# Nanobody variants against a Lactococcus DUF4176 protein

The target was a DUF4176 domain-containing protein from Lactococcus. Its site combined hydrophobic side chains on strands with charged and polar residues on nearby loops and a helix.

Target sequence: MSSEEKKLNYLALGSVILLEGGEKRLMIIGRKQISSESKKEFDYAGVLFPEGYQSSENLYLFNHADIQSIFQLGLVDNEELDYQSVLSE

Starting nanobody: EVQLVESGGGVVQPGGSLRLSCAASGFTFSRVRMYWYRQAAGIERELIASITKYGDIDYADSVKGRFTISRDNSENTMYLQMNSLRAEDTGLYYCVKGVGNAEVPGRDDVFLHWGQGTLVTVSS

Structure prediction before any mutation:
């Protein structure tokens, strides 16, 4: 961790979560994703856990406020912390 | 258990109007995104409208300006007002429950729950 103040505004890739009202967990594979259908930006793209990625037609788009529980955080190293600055622009 | 019961379908002439209702139970209706899909014979199901828990609405281009989705969280009911109906609007109309405000793939069998549908026939 660098001496600079860095904020973790997004969950790391590989985080496993449960959505409010959902019974199946998702794994985060993308951040700041724009839906081709609605043209809206979402905080995350996820795939079914443990099935994983199958195709772009199986991506779930959601925001941080939709998350009920976090079961596992993904890797947060210096590369991820640096990239958080890009996500926060 | 999640239950979604559509009503209001029927036979109507071109240019006419129908109002569909979806009575929901078995979940906290106010916390989830809801959808209307339709399916014409021999064609894949089409997403035609969605409404988030905050009331944000999206429509398919094919119905924009003619259809209005709404929800009444106090009555656990979603509506679809269909105006200026055309022959190509004929089909089975499904009420669909989502999960939170997430965008779920259109034919998802994991998070989406589907009603039985109500038939709309537009014919002269």
């Amino acid at each position: 961790m660098s001496s600079e103040e860095k904020k973790l505004n997004y969950l790391a890739l590989g985080s496993v979560i449960l959505l409010e009202g959902g019974e199946k967990r998702l794994m985060i594979i993308g951040r700041k994703q724009i839906s081709s259908e609605s043209k809206k930006e979402f905080d995350y793209a996820g795939v079914l856990f443990p099935e994983g990625y199958q195709s772009s037609e199986n991506l779930y788009l959601f925001n941080h406020a939709d998350i009920q529980s976090i079961f596992q955080l993904g890797l947060v190293d210096n590369e991820e912390l640096d990239y958080q600055s890009v996500l926060s622009e | 258990e999640v239950q979604l019961v559509e009503s209001g379908g029927g036979v109507v002439q071109p240019g006419g109007s129908l109002r569909l209702s979806c009575a929901a139970s078995g979940f906290t209706f106010s916390r989830v995104r809801m959808y209307w899909y339709r399916q014409a014979a021999g064609i894949e199901r089409e997403l035609i409208a969605s409404i988030t828990k905050y009331g944000d609405i999206d429509y398919a281009d094919s119905v924009k300006g003619r259809f209005t989705i709404s929800r009444d969280n106090s009555e656990n009911t979603m509506y679809l007002q269909m105006n200026s109906l055309r022959a190509e609007d004929t089909g089975l109309y499904y009420c669909v429950k989502g999960v939170g405000n997430a965008e779920v793939p259109g034919r998802d069998d994991v998070f989406l729950h589907w009603g039985q549908g109500t038939l709309v026939t537009v014919s002269s």

Residues are numbered sequentially along each chain, without an antibody scheme. The nanobody's CDR3 covered the surface around target Y60, while CDR1 and CDR2 formed salt bridges with target E20 and K40. All structures and shifts in binding were computed, and none was checked by experiment. Each variant was compared with the parent sequence, the best design up to that point, and its changes were kept only where stated.

## CDR3 and the target's strands

G100Y, in CDR3, gave a large predicted loss. The glycine had only grazed target E20 and D66, and the tyrosine variant could not be placed reliably. There was probably too little room for an aromatic ring.

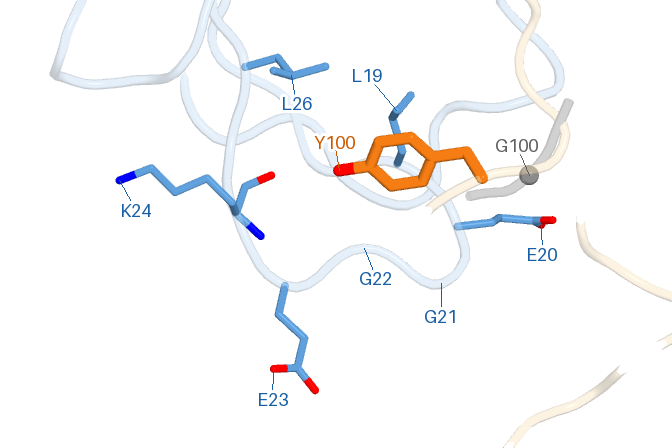
G100Y laid onto the parent's pose near target L19, E20 and G21, with the old side chain gray, the new one orange and target residues blue. The close-ups each come from a single predicted structure, whose polar contacts are dashed; the text counts only contacts that most of the models share.

D58Y in CDR2, with E103V in CDR3, ranked lower. Y58 lay against target E37 in place of a salt bridge to K40. V103 kept the backbone pairing with target L61 but lost the glutamate's hydrogen bonds to S35 and S38. Either trade of polar bonds for packing may have been responsible.

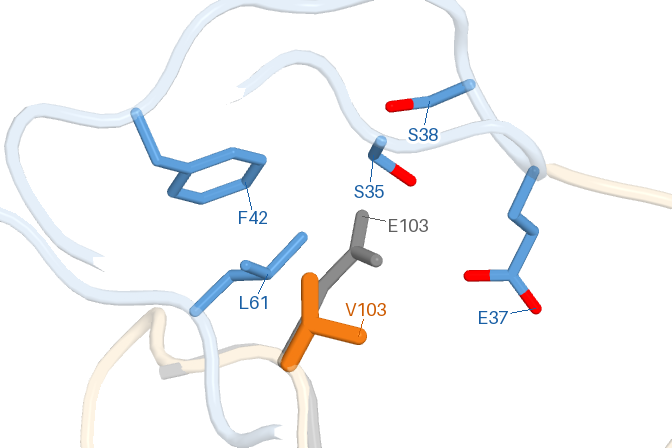
E103V among target S35, S38, F42 and L61.

A102S came out behind in the prediction. This CDR3 alanine had sat lightly against target L19, L61, F62 and D66. Serine pressed against F62, while binder V99 lost contact with target G21. A hydroxyl may be poorly suited to such mostly nonpolar surroundings.

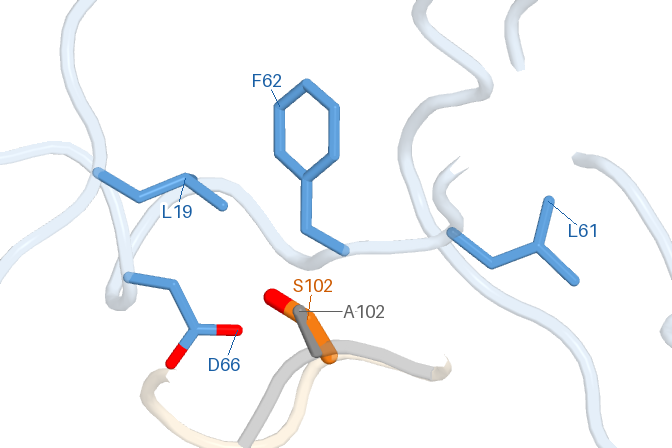
A102S beside target L19, L61, F62 and D66.

Together, A102N and F111D made the nanobody far less likely to bind, by the model. F111, late in CDR3, had covered target G22, K24, L26, L48 and Y60, and the variant had no dependable pose. Burying a charge there would be costly, though asparagine may also have crowded position 102.

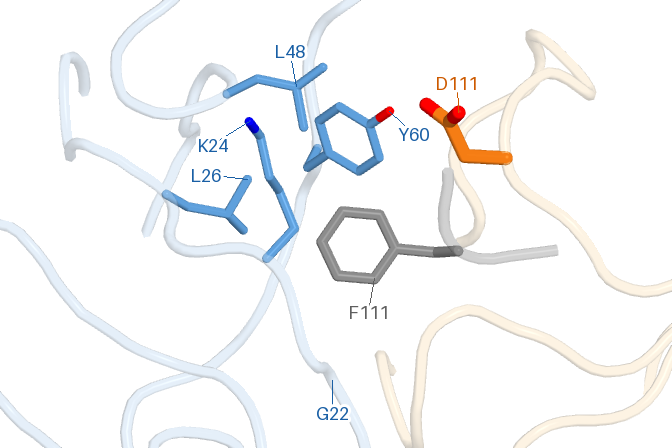
F111D laid onto the parent's pose near target K24, L26, L48 and Y60.

The CDR3 pair N101L and V104Y ranked far lower. N101 had made a backbone hydrogen bond to target D66, and V104 had rested on target Y60. The new arrangement was uncertain, leaving lost polarity at 101 and excess bulk at 104 as possible causes.

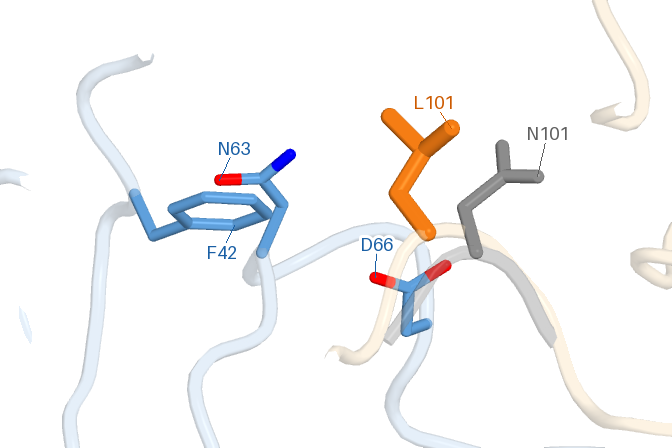
N101L near target F42, N63 and D66.

A large predicted loss followed A102V with P105E. The CDR3 proline had nestled against target residues E57 through Y60, and no trustworthy pose emerged for the variant. Glutamate may have loosened the loop, or the branched valine may have fitted badly.

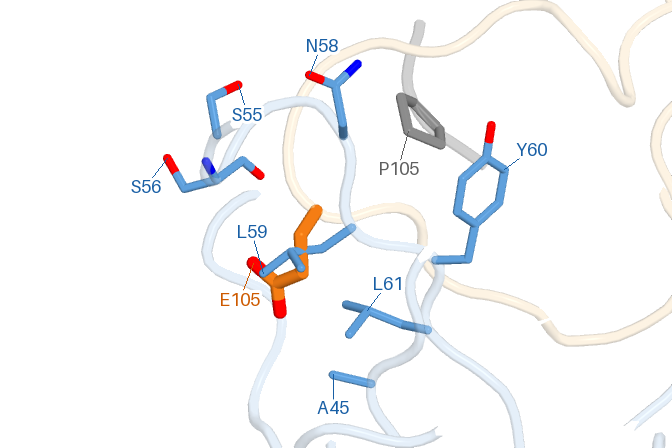
P105E laid onto the parent's pose near target N58, L59 and Y60.

## Around target E20 and D66

R31N in CDR1, combined with N101H, fell behind in the prediction. Asparagine lacks the charge that let R31 form a salt bridge with target E20, and histidine put a ring at the position bonded to target D66. The pose was too uncertain to show which mattered.

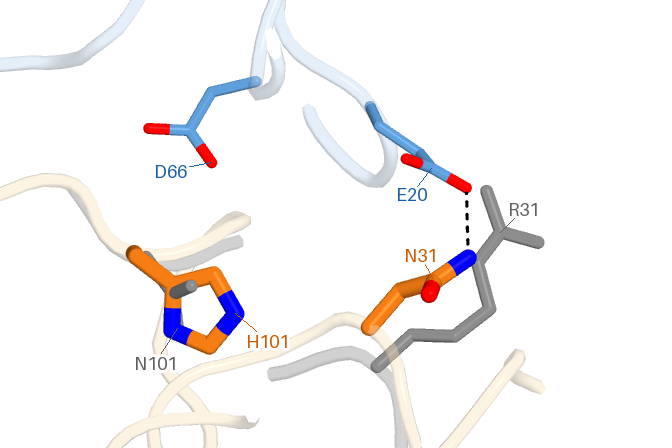
R31N and N101H with target E20 and D66.

Pairing R31N with V99S also ranked lower. Besides removing the charge facing target E20, it replaced a CDR3 valine that had leaned on target L19 and G21. Reduced hydrophobic contact may have contributed, although this complex could not be modelled with confidence.

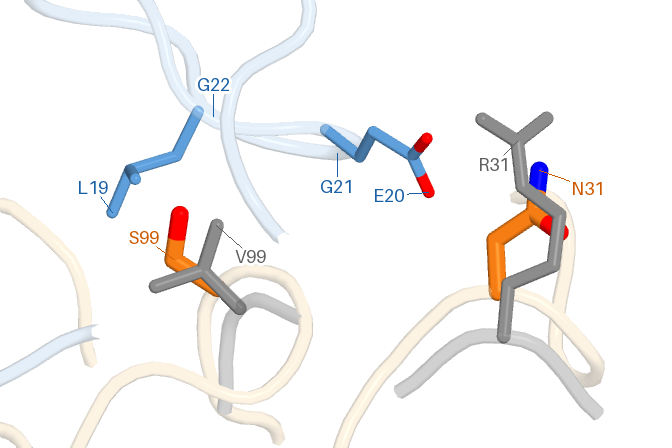
V99S and R31N near target L19, E20 and G21.

A102F alone was far less likely to bind, by the model, and yielded no reliable pose. The alanine's light contacts with target L19, L61, F62 and D66 apparently did not mean there was room for a ring, even a hydrophobic one.

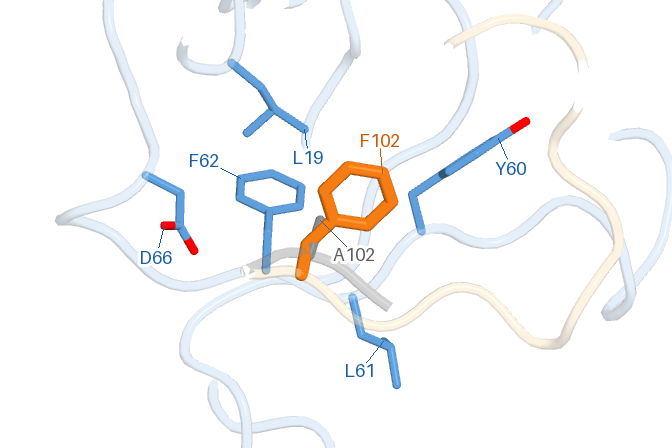
A102F among target L19, Y60, L61, F62 and D66.

G100A produced a predicted gain and entered the parent sequence. Where glycine had merely brushed target E20 and D66, alanine settled against D66, although binder V99 lost its contact with target G21. A methyl group may fill a small gap and restrain the loop without the crowding suspected for tyrosine.

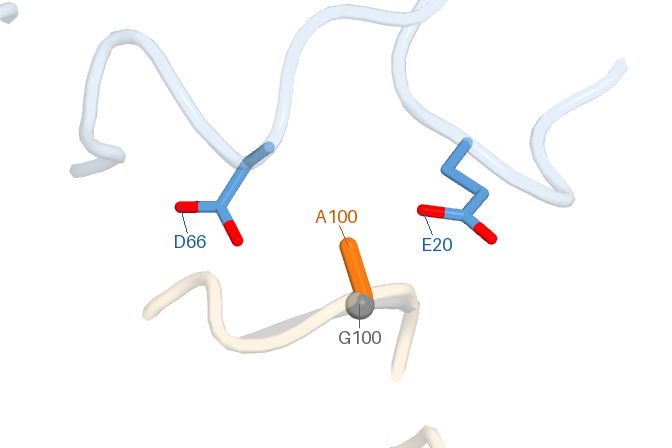
G100A beside target E20 and D66.

## The K24 and L48 patch

I57T in CDR2, with V110T in CDR3, ranked higher, and both were carried forward. T110 touched target K24 and L48 just as valine had. T57 lost the isoleucine's faint contact with target K40, and binder D58 lost its salt bridge to that lysine. These contacts do not explain the improvement.

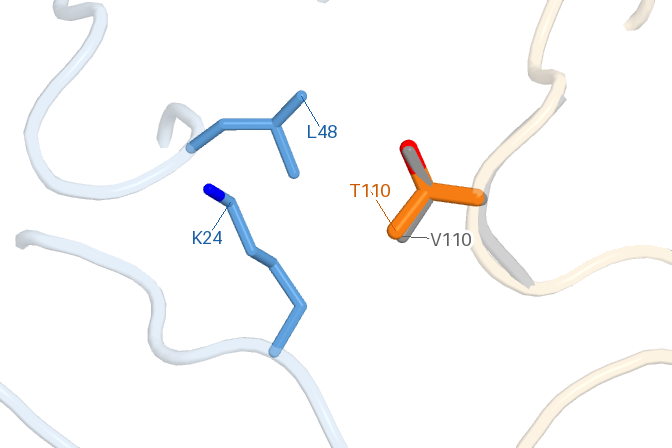
V110T against target K24 and L48.

## Between target E20, Y60 and D66

R31K with V99P came out far behind in the prediction. Lysine preserved the salt bridge to target E20, but residue 99 moved from target L19 to Y60 as the nanobody shifted. Binder K53 and Y54 now engaged target D66, while A100 and N101 let go of it. Proline may have reshaped CDR3, though its effect was not isolated.

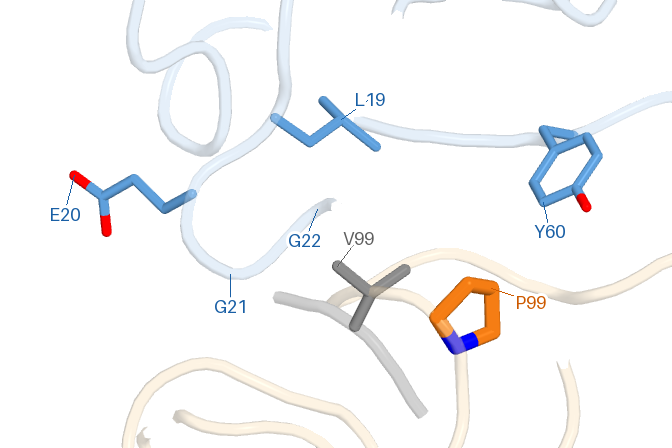
V99P with target L19, E20, G21 and Y60.

F29L in CDR1, together with P105A, brought a large predicted loss. Neither residue at 29 made lasting contact with the target. A105 paired its backbone with target L59 but gave up the proline's contacts with E57, N58 and Y60. The ring's breadth and rigidity probably mattered, although L29 could have disturbed CDR1 internally.

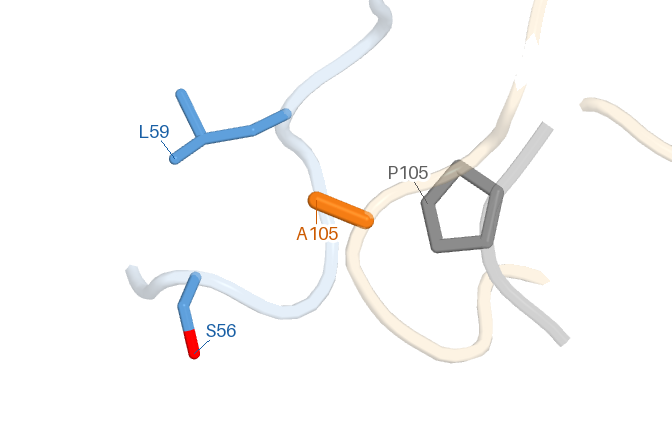
P105A near target S56 and L59, with the old binder laid onto the new pose.

N101S ranked far lower. Serine retained the backbone hydrogen bond to target D66, and binder K97 and V99 even gained contacts around target G21. The contacts offer no clear cause, but this single change suggests that the asparagine side chain itself mattered.

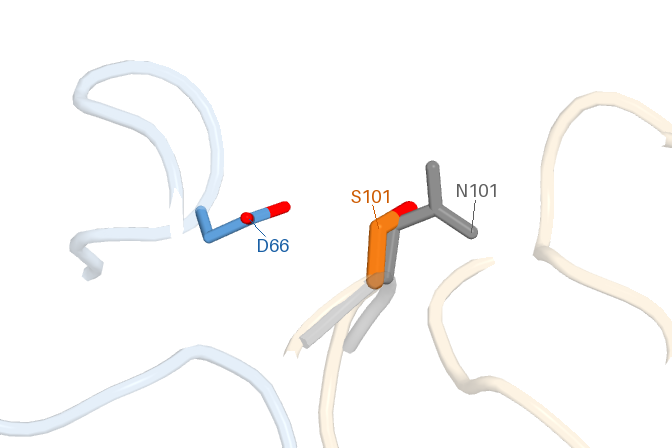
N101S beside target D66.

With R31Y and V104T, the nanobody was less likely to bind, by the model. Y31 lay on target E20 and G21 without a salt bridge, while T104 still met target Y60. The pose moved, drawing binder K53 and Y54 to target D66 and breaking contacts made by V99, A100 and N101. The new CDR2 bonds seemingly did not compensate.

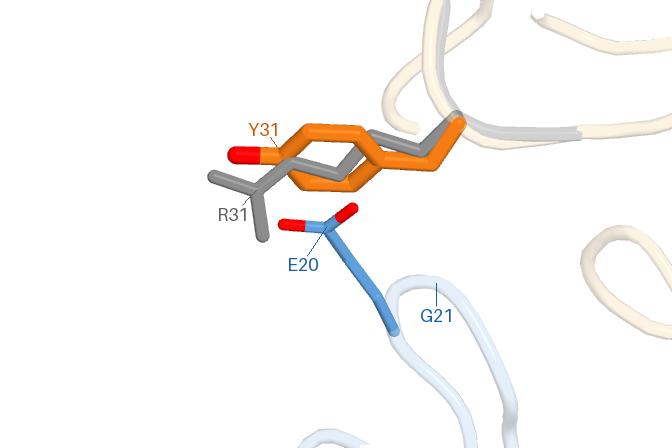
R31Y near target E20 and G21, with the old binder laid onto the new pose.

## The acidic residues E51, D66 and E37

Y54D in CDR2 and T110Y in CDR3 came out ahead in the prediction, and both joined the parent sequence. Y110 kept the contacts with target K24 and L48 and added a hydrogen bond to E51. Binder T57 gained a backbone hydrogen bond to target K40, while some CDR3 packing was lost. Residue 54 had no steady target contact before or after, so tyrosine's longer reach is a plausible explanation, but the changes were not tested separately.

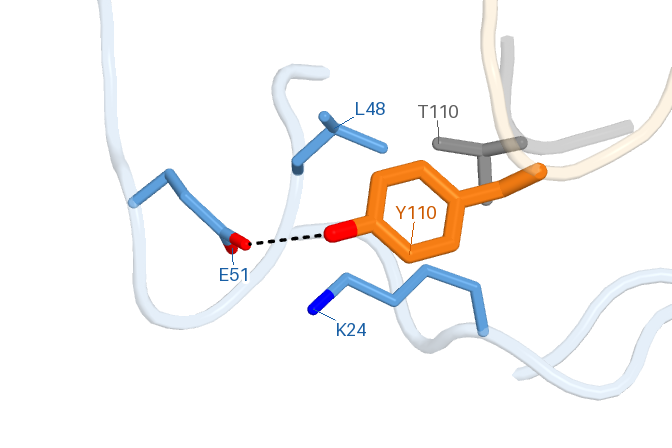
T110Y with target K24, L48 and E51.

N101R with A102T led to a large predicted loss. The parent's backbone bond to target D66 and light contacts near F62 gave way to an uncertain pose. Both side chains grew, which may have crowded this part of the loop.

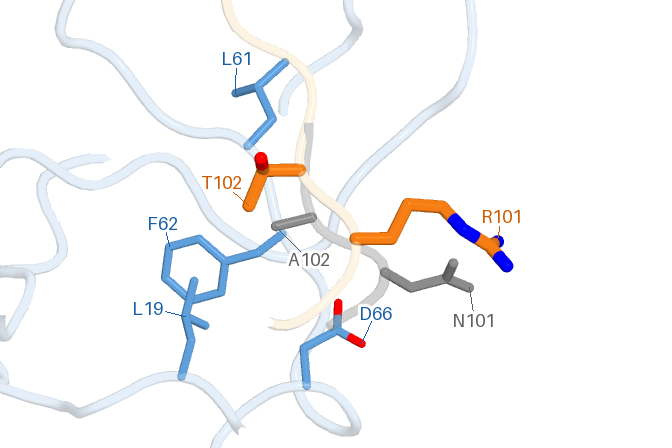
N101R and A102T near target L19, L61, F62 and D66.

The CDR3 charge reversals E103R and D108K ranked far lower. R103 turned a like-charge encounter with target E37 into a salt bridge, but gave up the hydrogen bonds to S35 and S38. K108 lost the aspartate's hydrogen bond and packing with target Y60, and binder Y110 lost its bond to target E51. The new charge pair apparently could not repay those losses.

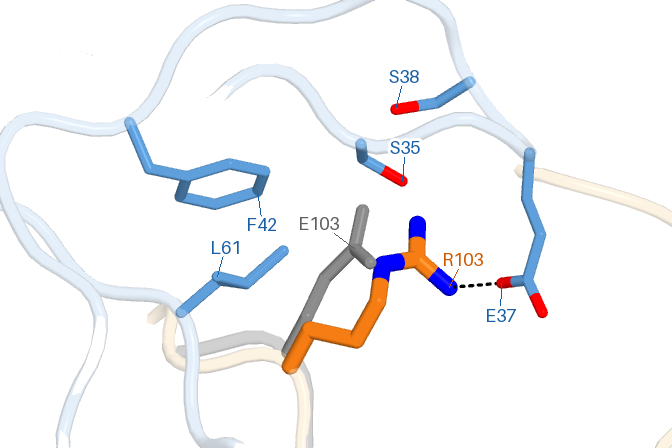
E103R among target S35, E37, S38, F42 and L61.

## The interface as a whole

The best design carried Y54D, I57T, G100A and V110Y. It ranked far higher than the start, and its interface was predicted with confidence.

Final sequence: EVQLVESGGGVVQPGGSLRLSCAASGFTFSRVRMYWYRQAAGIERELIASITKDGDTDYADSVKGRFTISRDNSENTMYLQMNSLRAEDTGLYYCVKGVANAEVPGRDDYFLHWGQGTLVTVSS

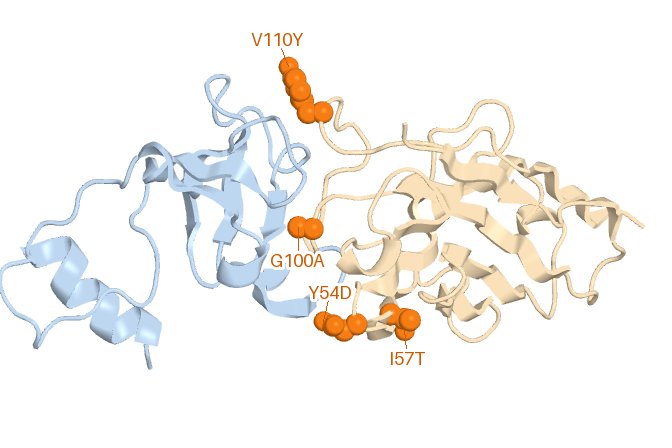
The final complex, with the target pale blue, the binder pale orange and side chains that differ from the start as orange spheres.

The predictions favored a binder whose CDR3 carried the interface. Near target L19 and D66, they preferred valine at 99, alanine at 100 and 102, and asparagine at 101. Around target Y60, they favored compact V104, rigid P105, hydrogen-bonding D108 and aromatic F111. At the edges, binder E103 bonded to target S35 and S38, Y110 reached target E51, and positively charged R31 paired with target E20.

The clearest things to avoid were aromatic rings at 100 or 102 and serine at 101 or 102, each a predicted loss on its own. Paired changes argued less directly against proline at 99, replacing P105, a negative charge at 111, and reversing the charges at 103 and 108.